Biochemist: The target is a cupredoxin domain-containing protein from Planktotalea arctica: MFKPVIFSLAAFAASLATSASAAEHEILFVEGGFFPAVTYLAAGDVVTFTNLTDSTVEAEAGDESWQTGQLNVNATYTLTVTAATGLAFAYATDPEKSGALSFDPAPINN

The starting antibody Fv, its heavy chain (HC) and light chain (LC) each numbered sequentially, is: VH: EVQLQESGPSLVKPSQTLSLTCSVTGDSITSTRSSWIRKFPGNKLEYMGYIDVAGETYYHPSLKSRISITRDTSKNQYYLQLNSVTTEDTATYYCARNRLKYWGQGTSVTVSS VL: DIVLTQSPATLSVTPGDSVSLSCRASQSVLISLHWYQQKSHESPRLLIKYVSVSLSGIPSRFSGSGSGTDFTLSINSVETEDFGMYFCQQKDQDGYTFGGGTKLEIK

Structural biologist: Every structure and binding outcome here is a computed prediction, not a measurement.

Biochemist: What happens to binding with isoleucine in place of HC Val53 and lysine in place of HC Arg99?

Structural biologist: It is predicted to go down, so the starting design remains the incumbent. Isoleucine rests against target Asp63 as valine does. In CDR-H3, lysine keeps the salt bridge to target Glu60 but loses the hydrogen bond to the target's Ala61 backbone. Arginine's broader charged tip may matter, though either swap could be responsible.

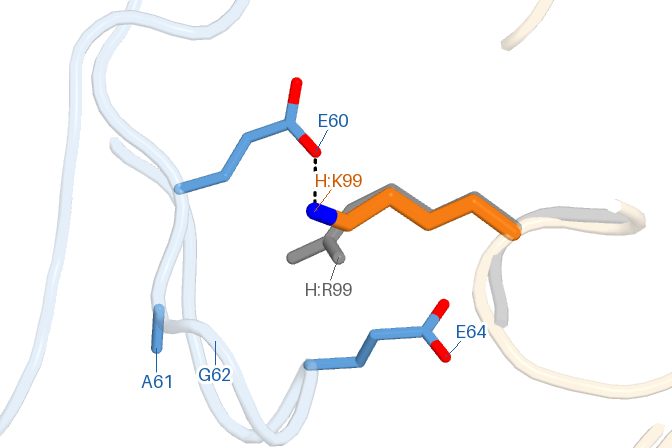
Lysine in place of HC Arg99 near target Glu60, Ala61 and Glu64, with the old side chain gray, the new orange and target residues blue. In every panel, a dashed line is a polar contact in that particular model; the text goes by what most predictions agree on, which may be fewer bonds.

Biochemist: With arginine in place of HC Ser31 and histidine in place of LC Tyr50, would binding remain the same?

Structural biologist: No, predicted binding drops sharply, with no reliable placement on the target. HC Ser31 only grazes the surface, whereas LC Tyr50, in CDR-L2, hydrogen-bonds to target Glu58 and lies against Ala92 and Thr93. Histidine may be too short to do both.

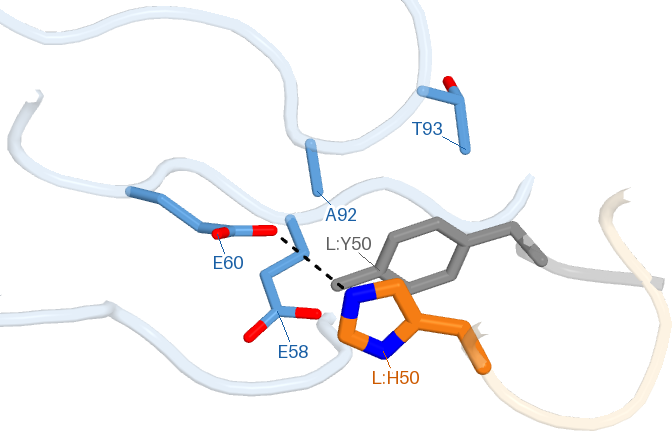
Histidine in place of LC Tyr50, with target Glu58, Glu60, Ala92 and Thr93.

Biochemist: True or false: methionine in place of HC Arg99, with arginine in place of LC Tyr50, weakens binding.

Structural biologist: True, it is predicted to be much weaker, and the pose is uncertain. Methionine cannot form the salt bridge to target Glu60, and arginine lacks tyrosine's ring, so both could contribute.

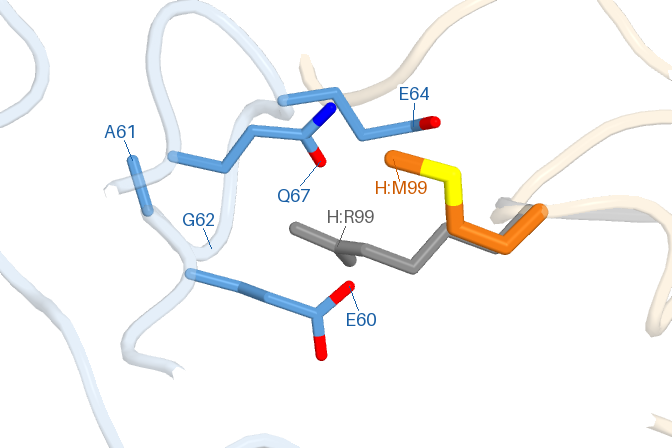
Methionine in place of HC Arg99, overlaid on the incumbent's pose near target Glu60 and Glu64.

Biochemist: How do aspartate in place of LC Ser52 and arginine in place of LC Ser54 affect the bound state?

Structural biologist: The modelled bound state is stabilised, and this variant becomes the incumbent. Neither CDR-L2 position touches the target consistently, before or after, so the contacts don't explain the gain.

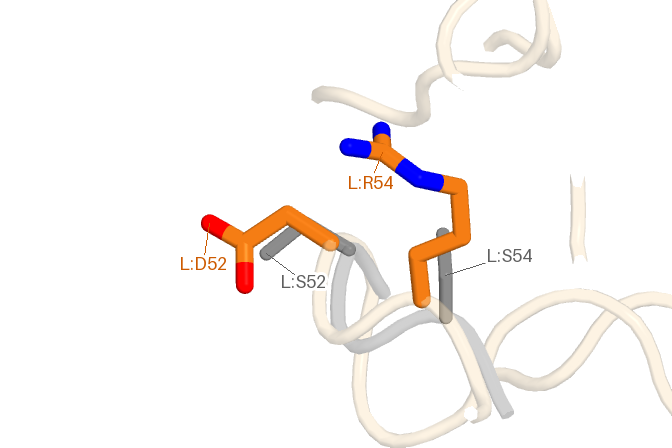
Aspartate in place of LC Ser52 and arginine in place of LC Ser54, with no target residue close enough to draw.

Biochemist: What happens with leucine in place of HC Lys101 and arginine in place of LC Tyr96?

Structural biologist: Predicted binding goes up, and both swaps join the incumbent. HC position 101 has no lasting contact either way, and LC Arg96, in CDR-L3, only brushes target Glu64, as tyrosine does. Elsewhere, HC Arg99 gains packing and a hydrogen bond at target Gly62, LC Tyr50 trades a hydrogen bond to target Glu60 for packing against Glu58, and HC Thr32 eases off target Glu64. Positive charge near that glutamate plausibly helps, but neither swap is isolated.

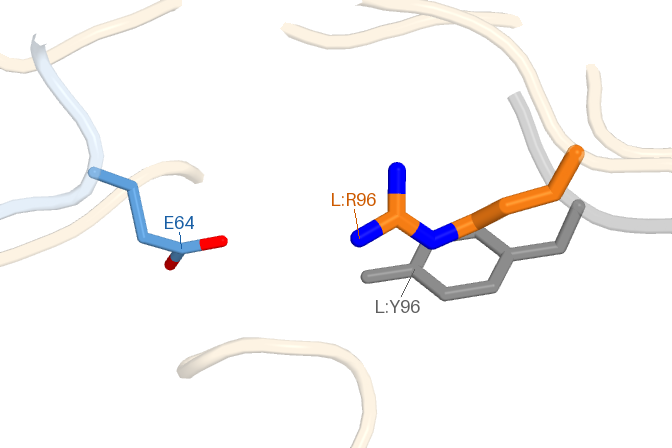
Arginine in place of LC Tyr96, with target Glu64.

Biochemist: If tryptophan in place of HC Ser31 and aspartate in place of HC Asn98 were the only differences, would binding hold steady?

Structural biologist: Yes, it is expected to stay about the same, so the incumbent stands. Tryptophan, like serine, merely skims target Gly62 and Asp63. Aspartate brings a like charge close to target Glu64, which asparagine hardly contacts, yet the pair shows no clear cost.

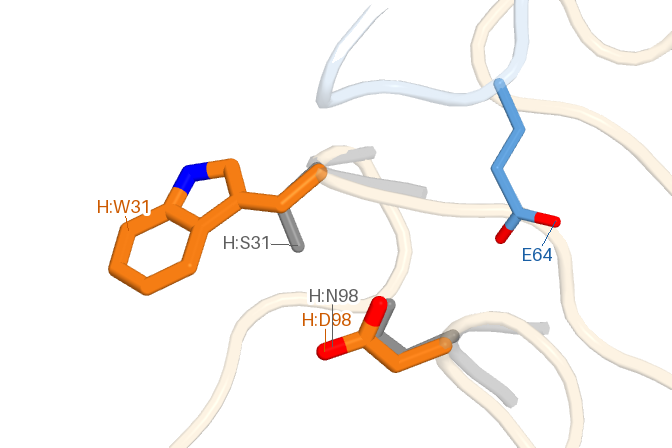
Tryptophan in place of HC Ser31 and aspartate in place of HC Asn98, with target Glu64.

Biochemist: True or false: glycine in place of HC Ser31, with isoleucine in place of LC Ser32, makes a weaker binder.

Structural biologist: True, far weaker in the prediction, with no dependable pose. LC Ser32, in CDR-L1, hydrogen-bonds to target Gln70 through its backbone. A bulky, branched side chain might displace that backbone, while glycine might loosen CDR-H1.

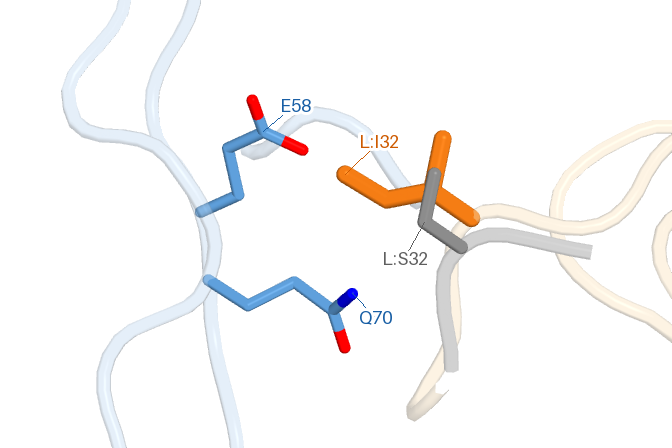
Isoleucine in place of LC Ser32, with target Glu58 and Gln70.

Biochemist: How would you characterise the bound state with asparagine in place of LC Ile31 and phenylalanine in place of LC Tyr50?

Structural biologist: It is predicted to be strongly destabilised, and its geometry is unclear. LC Ile31 sits against target Thr56 and bonds through its backbone to Gln70, and polar asparagine may fit less well. Phenylalanine keeps the ring but lacks the hydroxyl for bonding to target Glu58.

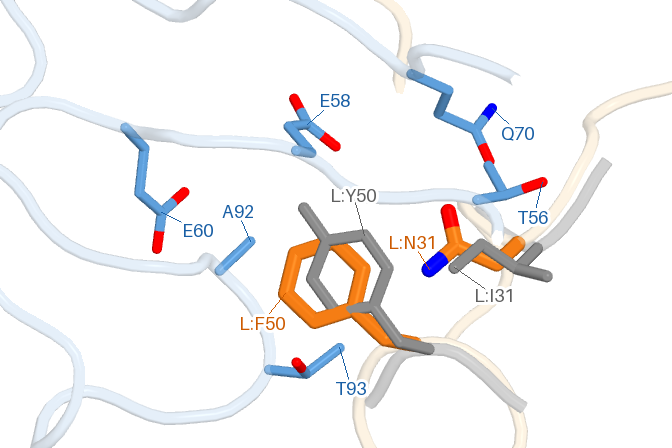
Phenylalanine in place of LC Tyr50 and asparagine in place of LC Ile31, overlaid on the incumbent's pose near target Thr56, Glu58 and Gln70.

Biochemist: What happens with glutamate in place of HC Arg99 and leucine in place of LC Lys49?

Structural biologist: Computed binding falls steeply, and no trustworthy pose emerges. Glutamate would probably repel target Glu60 and Glu64, both partners of the arginine. Leucine also removes the framework lysine that hydrogen-bonds to the target's Ala92 backbone.

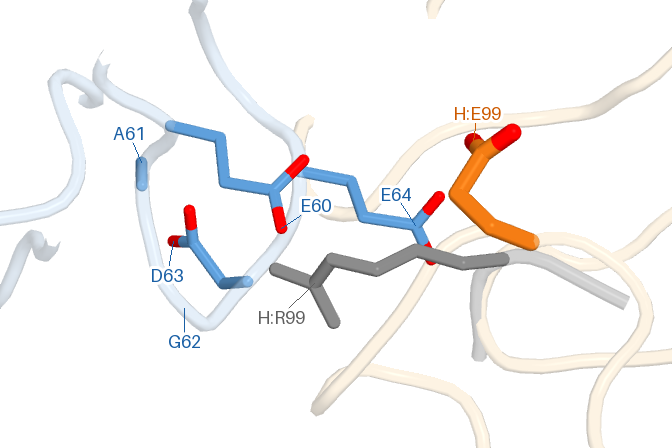
Glutamate in place of HC Arg99, overlaid on the incumbent's pose near target Glu60, Asp63 and Glu64.

Biochemist: With proline in place of HC Ser31 and valine in place of LC Leu30, would binding be unchanged?

Structural biologist: No, it is expected to decrease greatly, leaving the pose in doubt. HC Ser31 makes little contact, but proline could distort its loop. Valine is shorter than leucine and may lie less snugly against target Gln70.

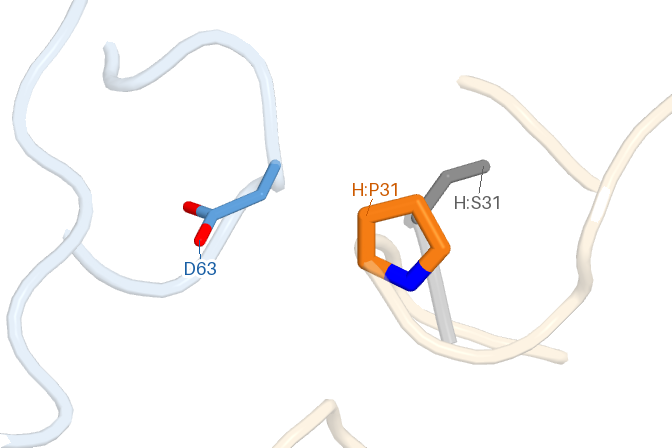
Proline in place of HC Ser31, overlaid on the incumbent's pose near target Asp63.

Biochemist: True or false: glutamate in place of HC Arg33, with asparagine in place of LC Tyr50, weakens binding.

Structural biologist: True, the predicted loss is large, without a settled pose. HC Arg33, in CDR-H1, presses against target Glu64 and hydrogen-bonds with it, so glutamate would likely face a like charge. Asparagine probably cannot span target Glu58, Ala92 and Thr93 as tyrosine does.

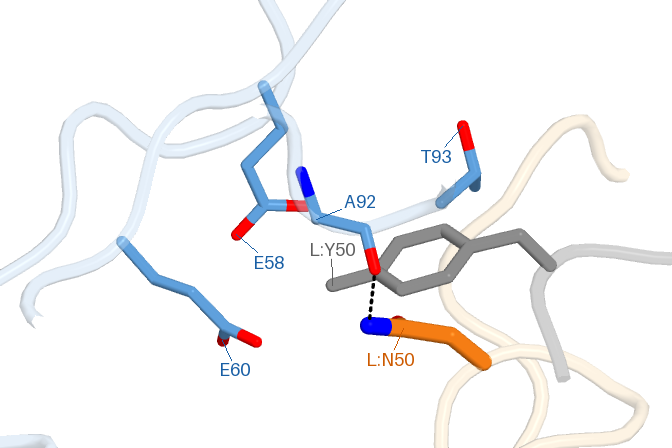
Asparagine in place of LC Tyr50, with target Glu58, Glu60, Ala92 and Thr93.

Biochemist: What do glycine in place of HC Arg99 and tyrosine in place of LC Gln93 do to the bound state?

Structural biologist: They severely destabilise the modelled complex, whose arrangement becomes uncertain. Glycine leaves no side chain to pair with target Glu60. LC Gln93, in CDR-L3, nestles against target Gln67 with backbone and side-chain hydrogen bonds, a fit that a large ring may disrupt.

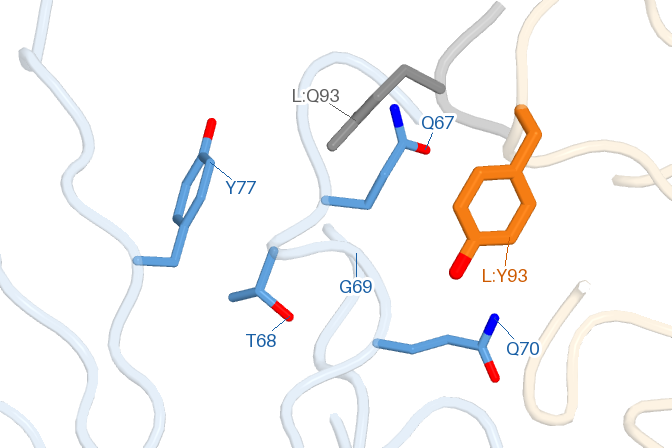
Tyrosine in place of LC Gln93, overlaid on the incumbent's pose near target Gln67, Thr68 and Gln70.

Biochemist: What happens with tyrosine in place of HC Arg33 and threonine in place of LC Val53?

Structural biologist: Predicted binding goes far down, and the new contacts can't be read reliably. Tyrosine removes the positive charge beside target Glu64, which seems unfavourable. Threonine keeps valine's shape but adds polarity where CDR-L2 meets target Thr93.

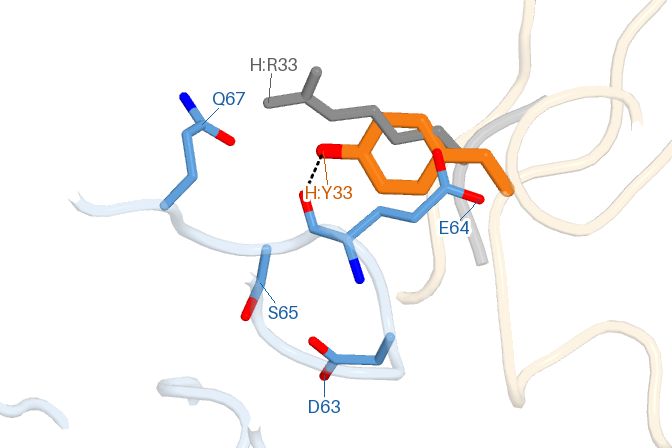
Tyrosine in place of HC Arg33, with target Asp63, Glu64, Ser65 and Gln67.

Biochemist: With glycine in place of HC Ala54 and serine in place of LC Arg96, would binding stay put?

Structural biologist: No, it is predicted to decrease markedly. HC position 54 has no regular contact either way, while serine gives up arginine's light touch on target Glu64. HC Arg99 lets go of target Gly62, and LC Tyr50 and HC Thr32 revert to their earlier contacts. That reversal suggests LC Arg96 supports the interface indirectly, although glycine may share the blame.

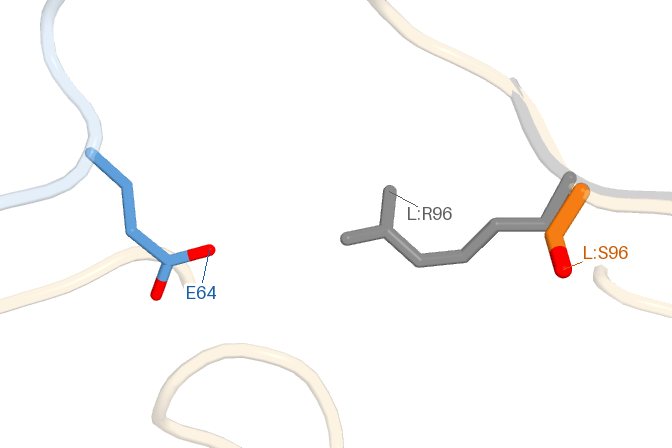
Serine in place of LC Arg96, with target Glu64.

Biochemist: True or false: asparagine in place of HC Asp52, with glycine in place of LC Leu30, makes a weaker binder.

Structural biologist: True, computed binding is much weaker. HC position 52 makes no sustained contact in either form. Glycine scarcely reaches target Gln70, and LC Ser32 loses its backbone bond there, although LC Ile31 gains packing. HC Arg99 also loses target Gly62, among other shifts. Leucine may help seat CDR-L1 around the glutamine.

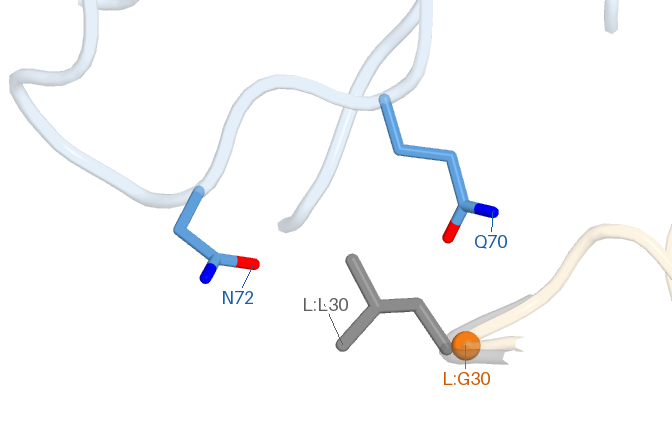
Glycine in place of LC Leu30, with target Gln70 and Asn72.

Biochemist: How does the bound state respond to histidine in place of HC Thr32 and phenylalanine in place of LC Lys49?

Structural biologist: It is greatly destabilised in the prediction. Where threonine makes only glancing contact, histidine hydrogen-bonds to the target's Gly62 backbone and leans on Asp63. Phenylalanine, however, loses lysine's bond to the target's Ala92 backbone, along with its charge. That may outweigh histidine's new contacts.

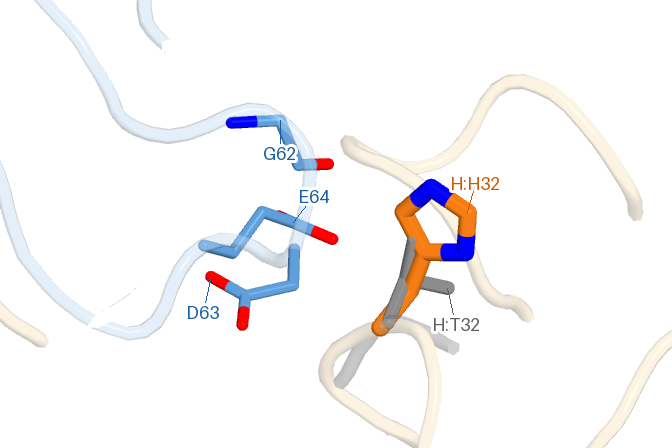
Histidine in place of HC Thr32, with target Gly62, Asp63 and Glu64.

Biochemist: What happens with aspartate in place of HC Arg33 and leucine in place of LC Ile31?

Structural biologist: Binding is expected to plunge, and no convincing pose remains. Aspartate would probably repel target Glu64, the arginine's partner. Leucine's different branching might also disturb the fit against target Thr56.

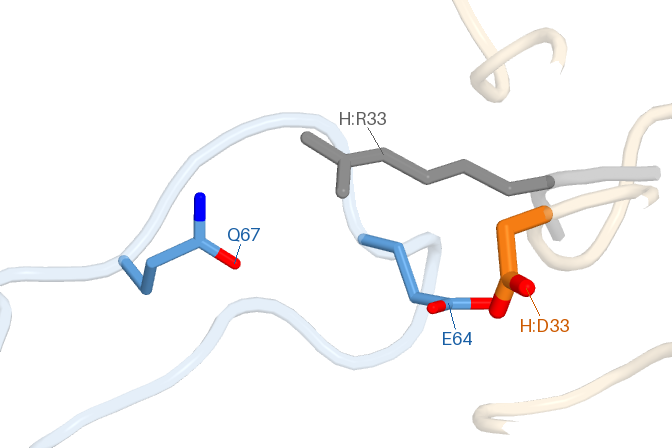
Aspartate in place of HC Arg33, overlaid on the incumbent's pose near target Glu64 and Gln67.

Biochemist: Which design comes out best overall?

Structural biologist: The incumbent carrying HC Leu101 with LC Asp52, Arg54 and Arg96. It has a confidently modelled interface and is predicted to bind far better than the start: VH: EVQLQESGPSLVKPSQTLSLTCSVTGDSITSTRSSWIRKFPGNKLEYMGYIDVAGETYYHPSLKSRISITRDTSKNQYYLQLNSVTTEDTATYYCARNRLLYWGQGTSVTVSS VL: DIVLTQSPATLSVTPGDSVSLSCRASQSVLISLHWYQQKSHESPRLLIKYVDVRLSGIPSRFSGSGSGTDFTLSINSVETEDFGMYFCQQKDQDGRTFGGGTKLEIK

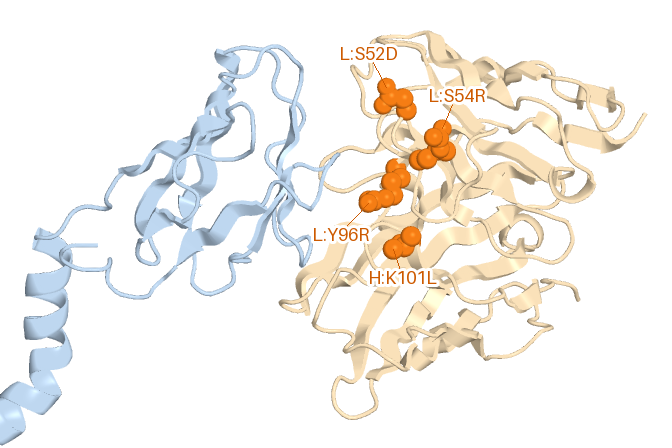
The whole final complex, with the target pale blue, the binder pale orange and side chains that differ from the start as orange spheres.

Biochemist: So what does this target want from a binder?

Structural biologist: The predictions favour long, positive side chains facing its acidic patch: HC Arg99 and LC Lys91 at target Glu60, HC Arg33 at target Glu64, and LC Arg96 nearby. They favour a ring with a hydroxyl at LC Tyr50 and a hydrogen-bond donor at LC Lys49. CDR-L1 grips target Gln70 through its backbone, apparently helped by hydrophobic LC Leu30 and Ile31 and small LC Ser32, while the amide of LC Gln93 suits target Gln67.

They disfavour acidic or neutral replacements for those arginines, and reshaping CDR-L1. Because the swaps come in pairs, each preference is an inference, but the predicted gains come from keeping the central contact residues and changing positions at or beyond the rim.